The target is a PIN domain-containing protein from Algoriphagus.

Target sequence: MASSYFLDSDVILDFLLKRLPFNIGAKQIFQLSFNHRVKIFVSSLAITNVHYICTKAVGKEESLLLLEELADLVKILSVGEKEIFSAMKSGFPDFEDAIQHFTALQDSQIEGIITRNTADFRKSKLPIYSPESFLALFK

Starting nanobody, numbered sequentially along its chain: DVQLQESGGGLVQAGGSLRLSCAASGSLDDFFMVGWWRQAPGKEREFVARISITGSTKLADSVKGRFTISIDSAENTLALQMNRLKPEDTAVYYCFAYDGDSYWGQGTQVTVSS

Computed backbone of the complex, before any changes:
């Protein structure tokens, strides 16, 4: 049974936009998903952020095609009122990171959050992995 | 650097068929998507079809049911089968690949006579 992890939007962008040097680890994470070695979850908020940034980088039509690619590799979790209110009360340094955290808590099978910004998640109740520390679990 | 080379264009009567092929210098399996775009004289380049890294396909509404896109991983070629061609399909057809950078072929002319 594949283990489940929640992925921050910056790692998605590293992969889709080939952002050096971070794209190497991001690609390996998505290869694990493609090969059914892990289940990757992302928030609906991350999808909108990825669309916005990708559109600026490659244009609107190409950005939507990239999102279709992403949708084949991840499961999308809805951000709802509960996640928003929990984030507002959380004391996280960054409000969007708080939303990501509470969205990840929706599914009890999610074993951790993968992010390049591990310090921003120090209040998280889930284990926090950099892409490098996450990949070390599969060596 | 990735190089893409199209072939198979030409002149065909309306209702006819053509098959375009694209050879790549790098493995087509390494791209997030590969596909075909086209540009008619005086118009902007438009999407025709693509295959995702997972093997799923998407076609533009204007060609659904008439065109089929496929990839032969063993031969490392991308193909576009075009059936029931219309004069409106007349354009230069470009092979396209994306891996964070965009790669375009030089194009092949398709001309559909009425």

Every structure and binding effect described here is inferred by computation, and none has been observed in an experiment.

## Candidate 1: Y98K

What happens when Y98K puts a lysine in CDR3? The calculation disfavors it. The binder's Tyr98 hydrogen-bonds to the backbone of target Leu16 and rests against Val58 and Leu66, whereas the lysine version has no reliable pose. A flexible, charged side chain is probably a poor substitute for a ring on this hydrophobic patch.

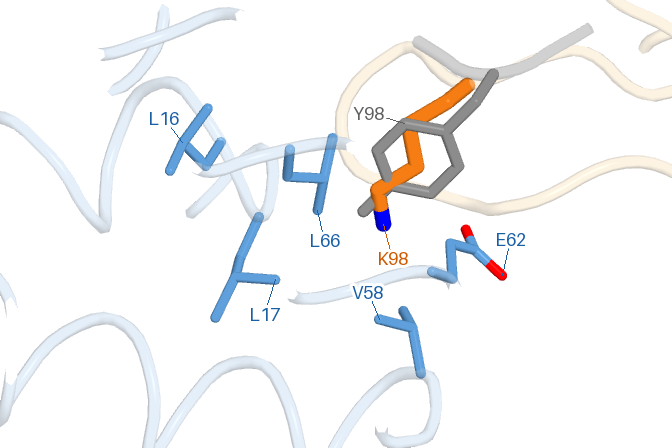
Y98K near Leu16, Val58 and Leu66, with the old side chain in gray, the new one in orange and target residues in blue. These views use one predicted model apiece and draw its polar contacts as dashes; the text goes by what most predictions agree on, which may be fewer bonds.

## Candidate 2: D101N

Does removing a CDR3 charge with D101N matter? Predicted binding is about the same, so the working design stays. The binder's Asp101 forms a salt bridge with target Lys18, which the neutral asparagine only grazes. Binder Ser56 also loses its hydrogen bond to target Asp72. Neither link seems essential in this pose.

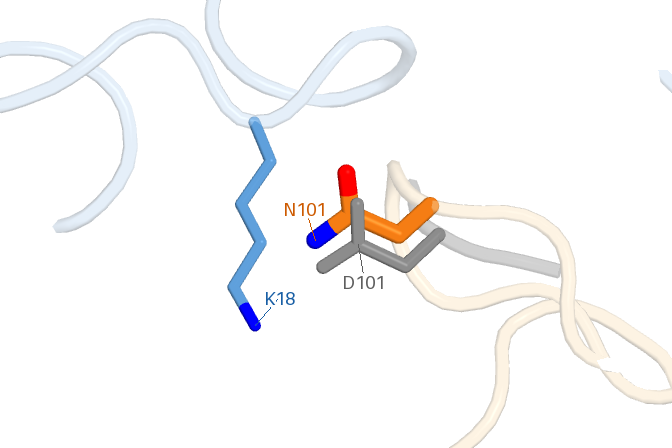
D101N beside target Lys18.

## Candidate 3: F32V + M33L

How does CDR1 take F32V + M33L? The pair is inferior by the score. In the working design, Phe32 lies against target Phe15 and Leu16, and Met33 against Leu65 and Leu66. The mutant cannot be placed with confidence. Both replacements are hydrophobic but shorter, so lost reach may matter, though their effects cannot be separated here.

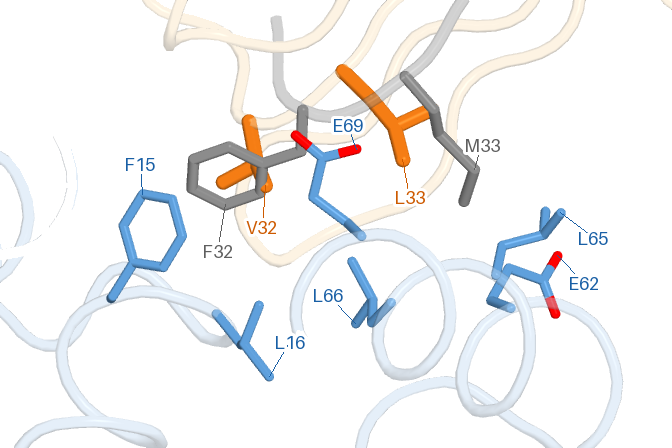
F32V + M33L with target Phe15, Leu16, Leu65 and Leu66.

## Candidate 4: F32L + G100Q

What about F32L + G100Q, spanning CDR1 and CDR3? Predicted binding is weaker. Leucine replaces the ring that meets target Phe15 and Leu16, while glutamine adds bulk where the binder's Gly100 skims Leu16, Leu17 and Lys18. No dependable pose emerges, and either mutation could be responsible.

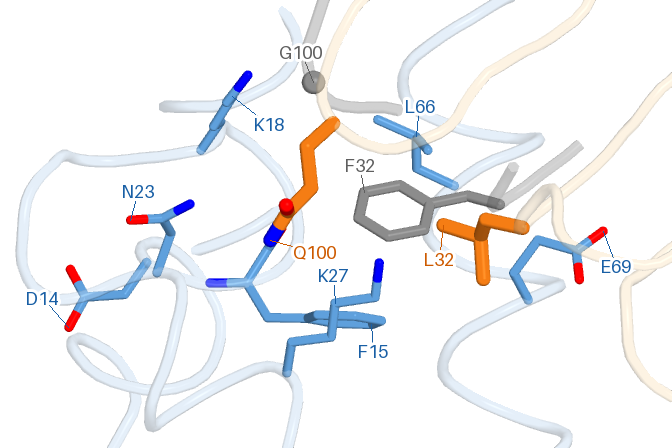
F32L + G100Q near target Phe15 and Lys18.

## Candidate 5: G100R

Is there room in CDR3 for G100R? The score is essentially level, and the mutation is not kept. Arginine reaches target Leu17, which glycine only brushes, and the pose shifts. Binder Ile53 gains Phe15 and Lys27, and Ser56 gains Phe34. However, binder Met33 leaves Leu66, Phe47 leaves Leu65, and Ser56 loses its bond to Asp72. The gains and losses appear to cancel.

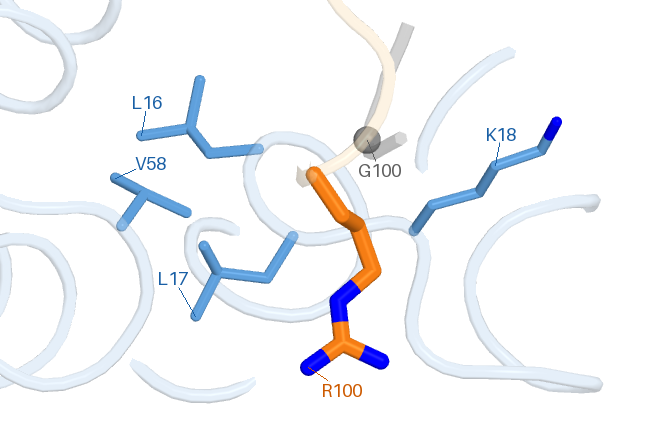
G100R beside target Leu16, Leu17 and Lys18.

## Candidate 6: R50F + S56V

Can CDR2 become more hydrophobic through R50F + S56V? This candidate is expected to reduce affinity. The binder's Arg50 makes a salt bridge with target Glu68, and Ser56 a hydrogen bond with Asp72. Neither replacement can do the same, and the pose becomes uncertain. This acidic stretch of helix plausibly needs polar partners, although neither mutation is tested alone.

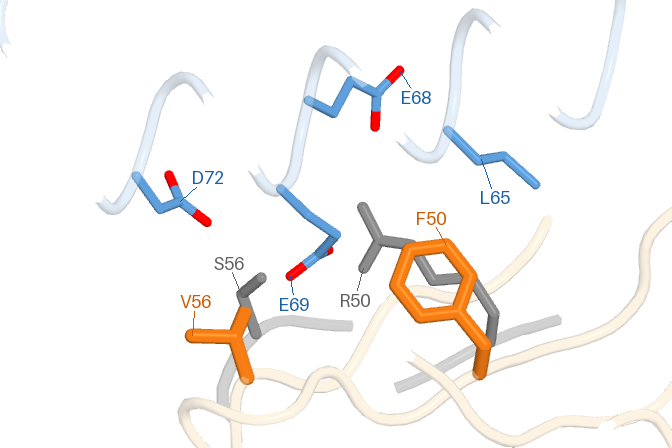
R50F + S56V near target Glu68, Glu69 and Asp72.

## Candidate 7: F32V + T54V

What do two valines, F32V + T54V, do in CDR1 and CDR2? The calculation favors them, and this becomes the working design. The binder's Thr54 touches target Phe34 and hydrogen-bonds to Asp72. In a shifted pose, Val54 nestles among Phe15, Phe30, Gln31, Phe34 and Leu73, and its backbone bonds to Gln31. Trading a hydroxyl for a methyl plausibly suits this largely hydrophobic pocket.

Binder position 32 moves from Phe15 and Leu16 to Lys18. Binder Asp30 gains a backbone hydrogen bond to Lys18, and Ile53 meets Phe15 and Lys27. Three binder-to-target links disappear: Arg50 to Glu68, Ser56 to Asp72, and Asp99 to Lys18. This comparison alone cannot divide the credit between the valines.

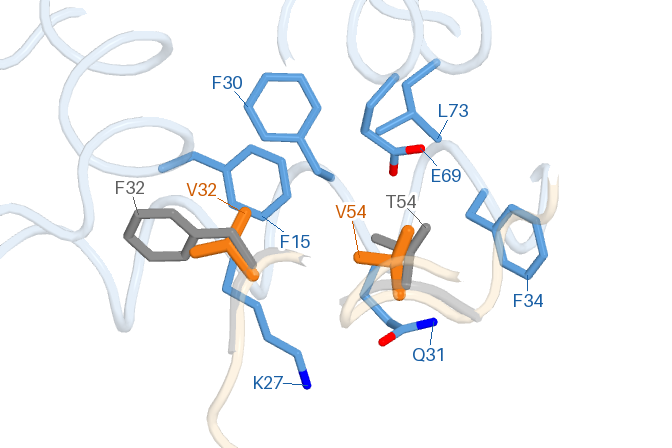
F32V + T54V with target Phe15, Phe30, Gln31, Phe34 and Leu73, the old binder laid onto the new pose.

## Candidate 8: G55K

Will the next CDR2 position accept G55K? It proves inferior by the score. Glycine and lysine both make only glancing contact with target Phe34, so the direct contacts explain little. However, binder Val54 loses Phe15 and its backbone bond to Gln31, and Asp30 loses its bond to Lys18. The long, charged side chain may unsettle the loop.

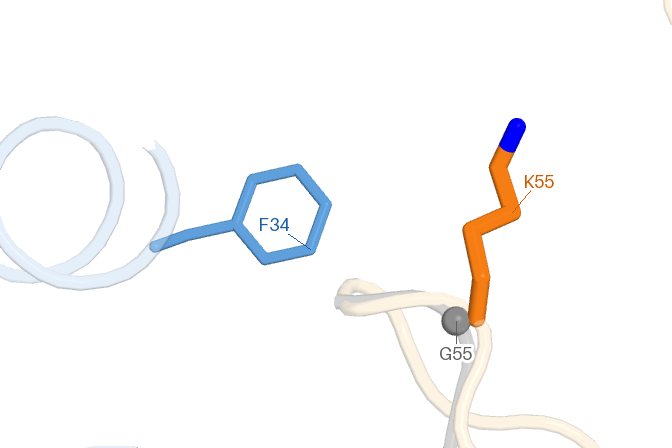
G55K near target Phe34, the old binder laid onto the new pose.

## Candidate 9: Y98K

How does Y98K fare in the current working design? Predicted binding is much weaker. The binder's Tyr98 still bonds to the backbone of target Leu16 and lies against Val58 and Leu66, and lysine again leaves no trustworthy pose. The same result in two backgrounds suggests that this tyrosine is an anchor.

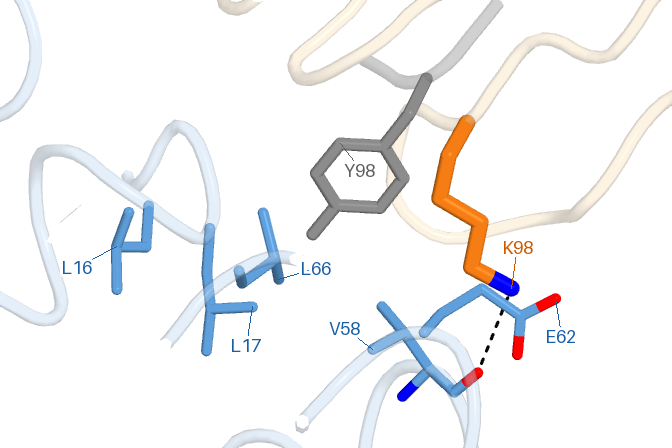
Y98K with target Leu16, Val58 and Leu66.

## Candidate 10: M33L

What does M33L do by itself in CDR1? It is strongly favored by the calculation and joins the working design. The binder's Met33 touches target Leu65, while leucine touches both Leu65 and Glu69. Binder Arg50 and Phe96 also close onto Leu65, and Arg50 regains its salt bridge with Glu68, although Ser52 lets go of Glu69.

The branched, less flexible leucine may seat the binder more snugly against this helix. The same mutation belongs to the disfavored third candidate, which lacks Val54, so context seems to matter.

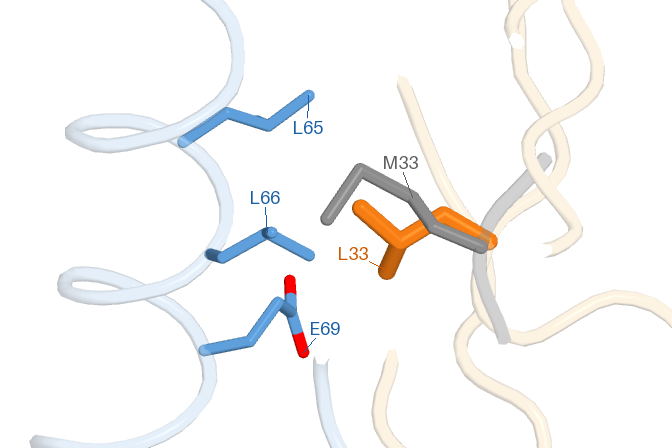
M33L beside target Leu65, Leu66 and Glu69.

## Candidate 11: S56N

What follows from placing an amide in CDR2 with S56N? The mutation is expected to enhance affinity and is carried forward. The binder's Ser56 touches target Phe34 and hydrogen-bonds to Glu69. Asparagine keeps both, packs against Glu69 and adds a hydrogen bond to Asp72. Binder Ser52 recovers its bond to Glu69, while Arg50 gives up a salt bridge there. A neutral amide that reaches both acids seems well matched to this spot.

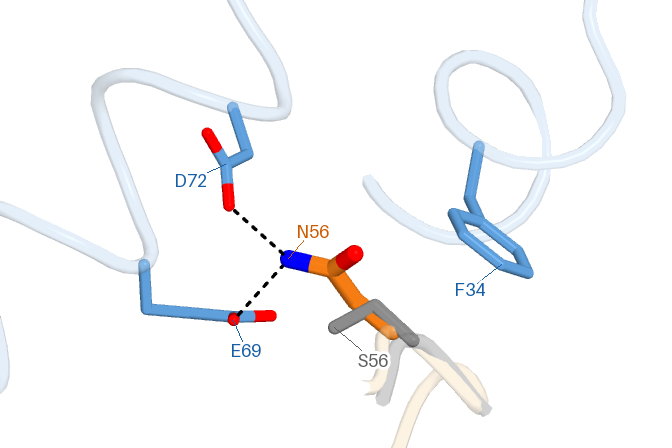
S56N with target Phe34, Glu69 and Asp72.

## Candidate 12: N56E

Could an acid serve at the same position, through N56E? Predicted binding is weaker. Glutamate still meets target Phe34, but it replaces the hydrogen bonds to Glu69 and Asp72 with a negative charge close to both. Repulsion is the likely cost. Binder Ser52 also loses Glu69, and Arg50's renewed salt bridge there does not make up the difference.

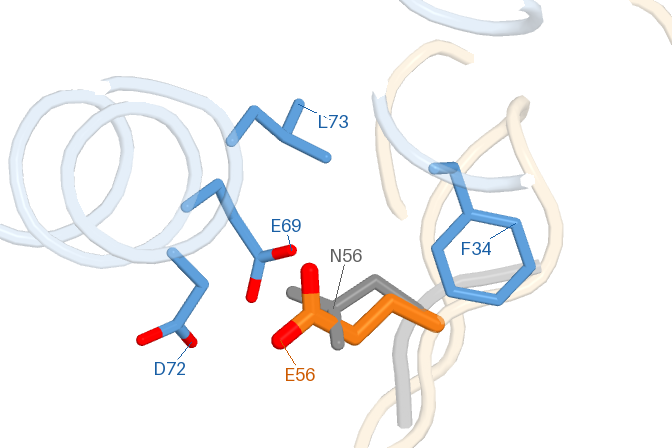
N56E near target Phe34, Glu69 and Asp72.

## Candidate 13: V54T

What if V54T restores the original threonine in CDR2? The result is far inferior by the score. Threonine keeps target Phe34 and Leu73 but loses Phe15, Phe30 and Gln31, including the backbone bond. Binder Leu33 and Arg50 leave Leu65, and Asp30 loses its bond to Lys18, despite new salt bridges from Arg50 to Glu69 and Lys58 to Glu68.

Valine and threonine are nearly the same shape, so the pocket probably disfavors the hydroxyl. This single reversal shows that Val54 matters in its own right.

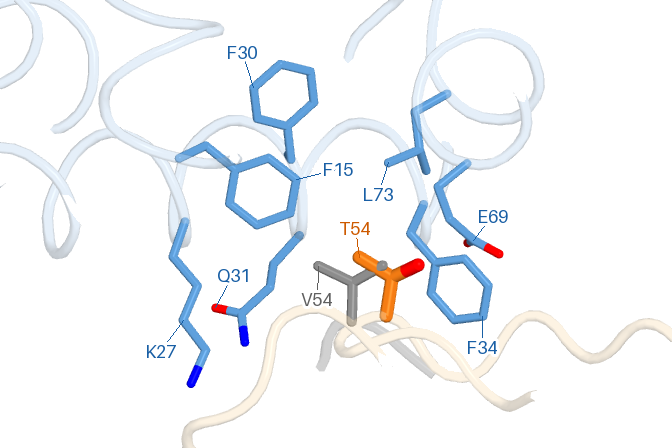
V54T among target Phe15, Phe30, Gln31, Phe34 and Leu73.

## Candidate 14: V32I + N56Y

How do larger side chains in CDR1 and CDR2, V32I + N56Y, perform? They are expected to reduce affinity sharply. At binder position 32, both valine and isoleucine sit only loosely near target Phe15, Leu16 and Leu66. Tyr56 lies against Phe34, Asp72 and Leu73 and bonds to the backbone of Asp72, but it forfeits asparagine's hold on Glu69. Binder Val54 also loses Phe15, and Asp30 its bond to Lys18. Added bulk may displace the loops, though the cost cannot be assigned to either mutation.

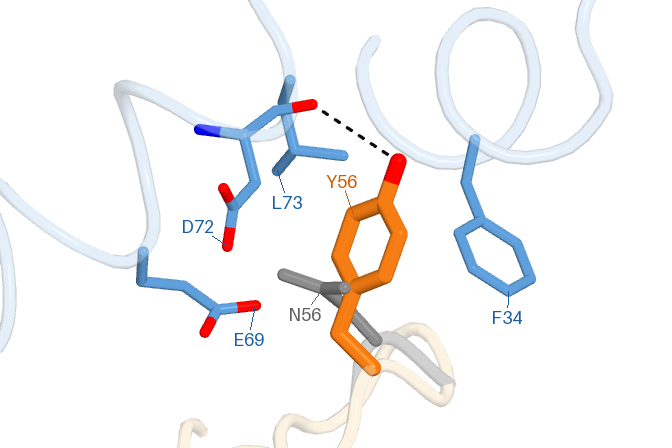
N56Y with target Phe34, Glu69, Asp72 and Leu73.

## Candidate 15: F96M

Does the base of CDR3 notice F96M? Predicted binding hardly changes, and the working design keeps Phe96. The ring rests on target Leu65, which methionine scarcely reaches, so this contact seems to contribute little.

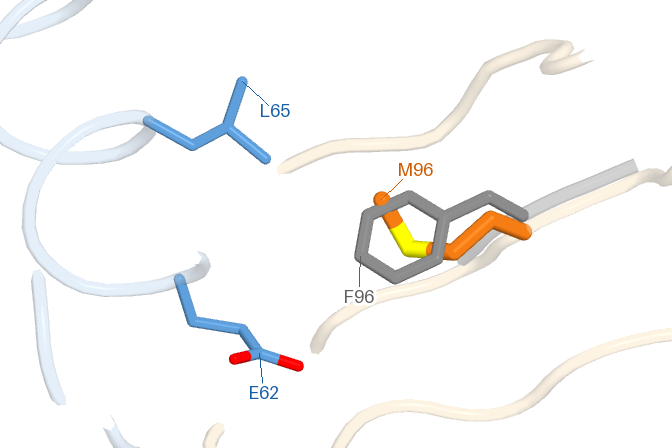
F96M near target Glu62 and Leu65.

## Candidate 16: G55S

What is the effect of G55S in CDR2? The calculation shows no clear preference, so glycine stays. Serine, like glycine, only skims target Phe34, while binder Val54 picks up Lys27. Set beside the lysine result, this suggests that the position tolerates a small, neutral side chain.

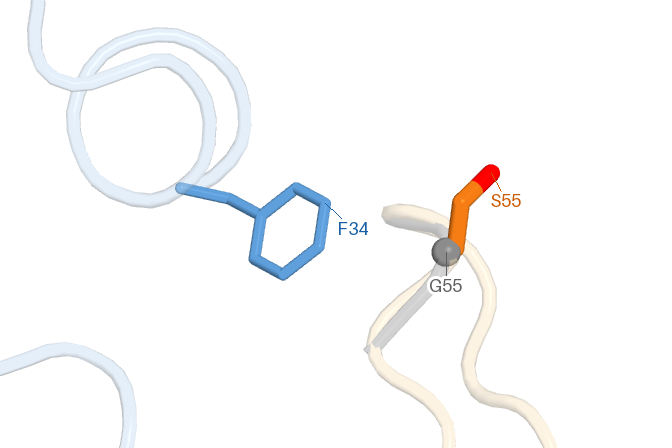
G55S beside target Phe34.

## What this target wants

The best design overall is candidate 11, which carries F32V + M33L + T54V + S56N. It is far superior to the starting nanobody by the score, and its interface is predicted with confidence.

Final sequence: DVQLQESGGGLVQAGGSLRLSCAASGSLDDFVLVGWWRQAPGKEREFVARISIVGNTKLADSVKGRFTISIDSAENTLALQMNRLKPEDTAVYYCFAYDGDSYWGQGTQVTVSS

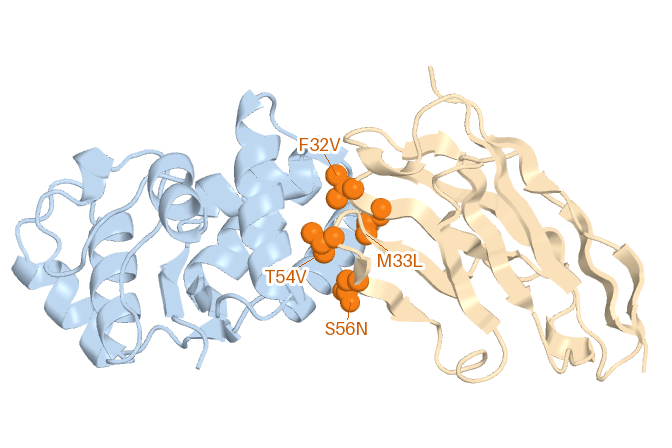
The whole final complex, with the target in pale blue, the binder in pale orange and the side chains that differ from the start as orange spheres.

The predictions favor three hydrophobic footholds on the binder. Val54 fills the pocket formed by target Phe15, Phe30, Gln31, Phe34 and Leu73, with Ile53 alongside. Leu33 meets target Leu65 and Glu69, supported by Trp37 and Arg50 on Leu65. Tyr98 combines a ring against target Val58 and Leu66 with a hydrogen bond to the Leu16 backbone.

Along the target's acidic helix, the calculations favor hydrogen-bond donors and positive charges. Binder Asn56 links Glu69 and Asp72, Ser52 bonds to Glu69, Arg50 pairs with Glu68, and Lys58 pairs with Asp72. Extra salt bridges do not appear to compensate for lost hydrophobic fit.

Binder positions 96, 100 and 101 tolerate the single mutations tried, and Val32's own contribution remains unresolved. The predictions argue against threonine at 54, lysine at 55 or 98, and an acid at 56. More tentatively, since these changes come only in pairs, they also discourage a bulky ring at 56 and stripping the polar groups from 50 and 56.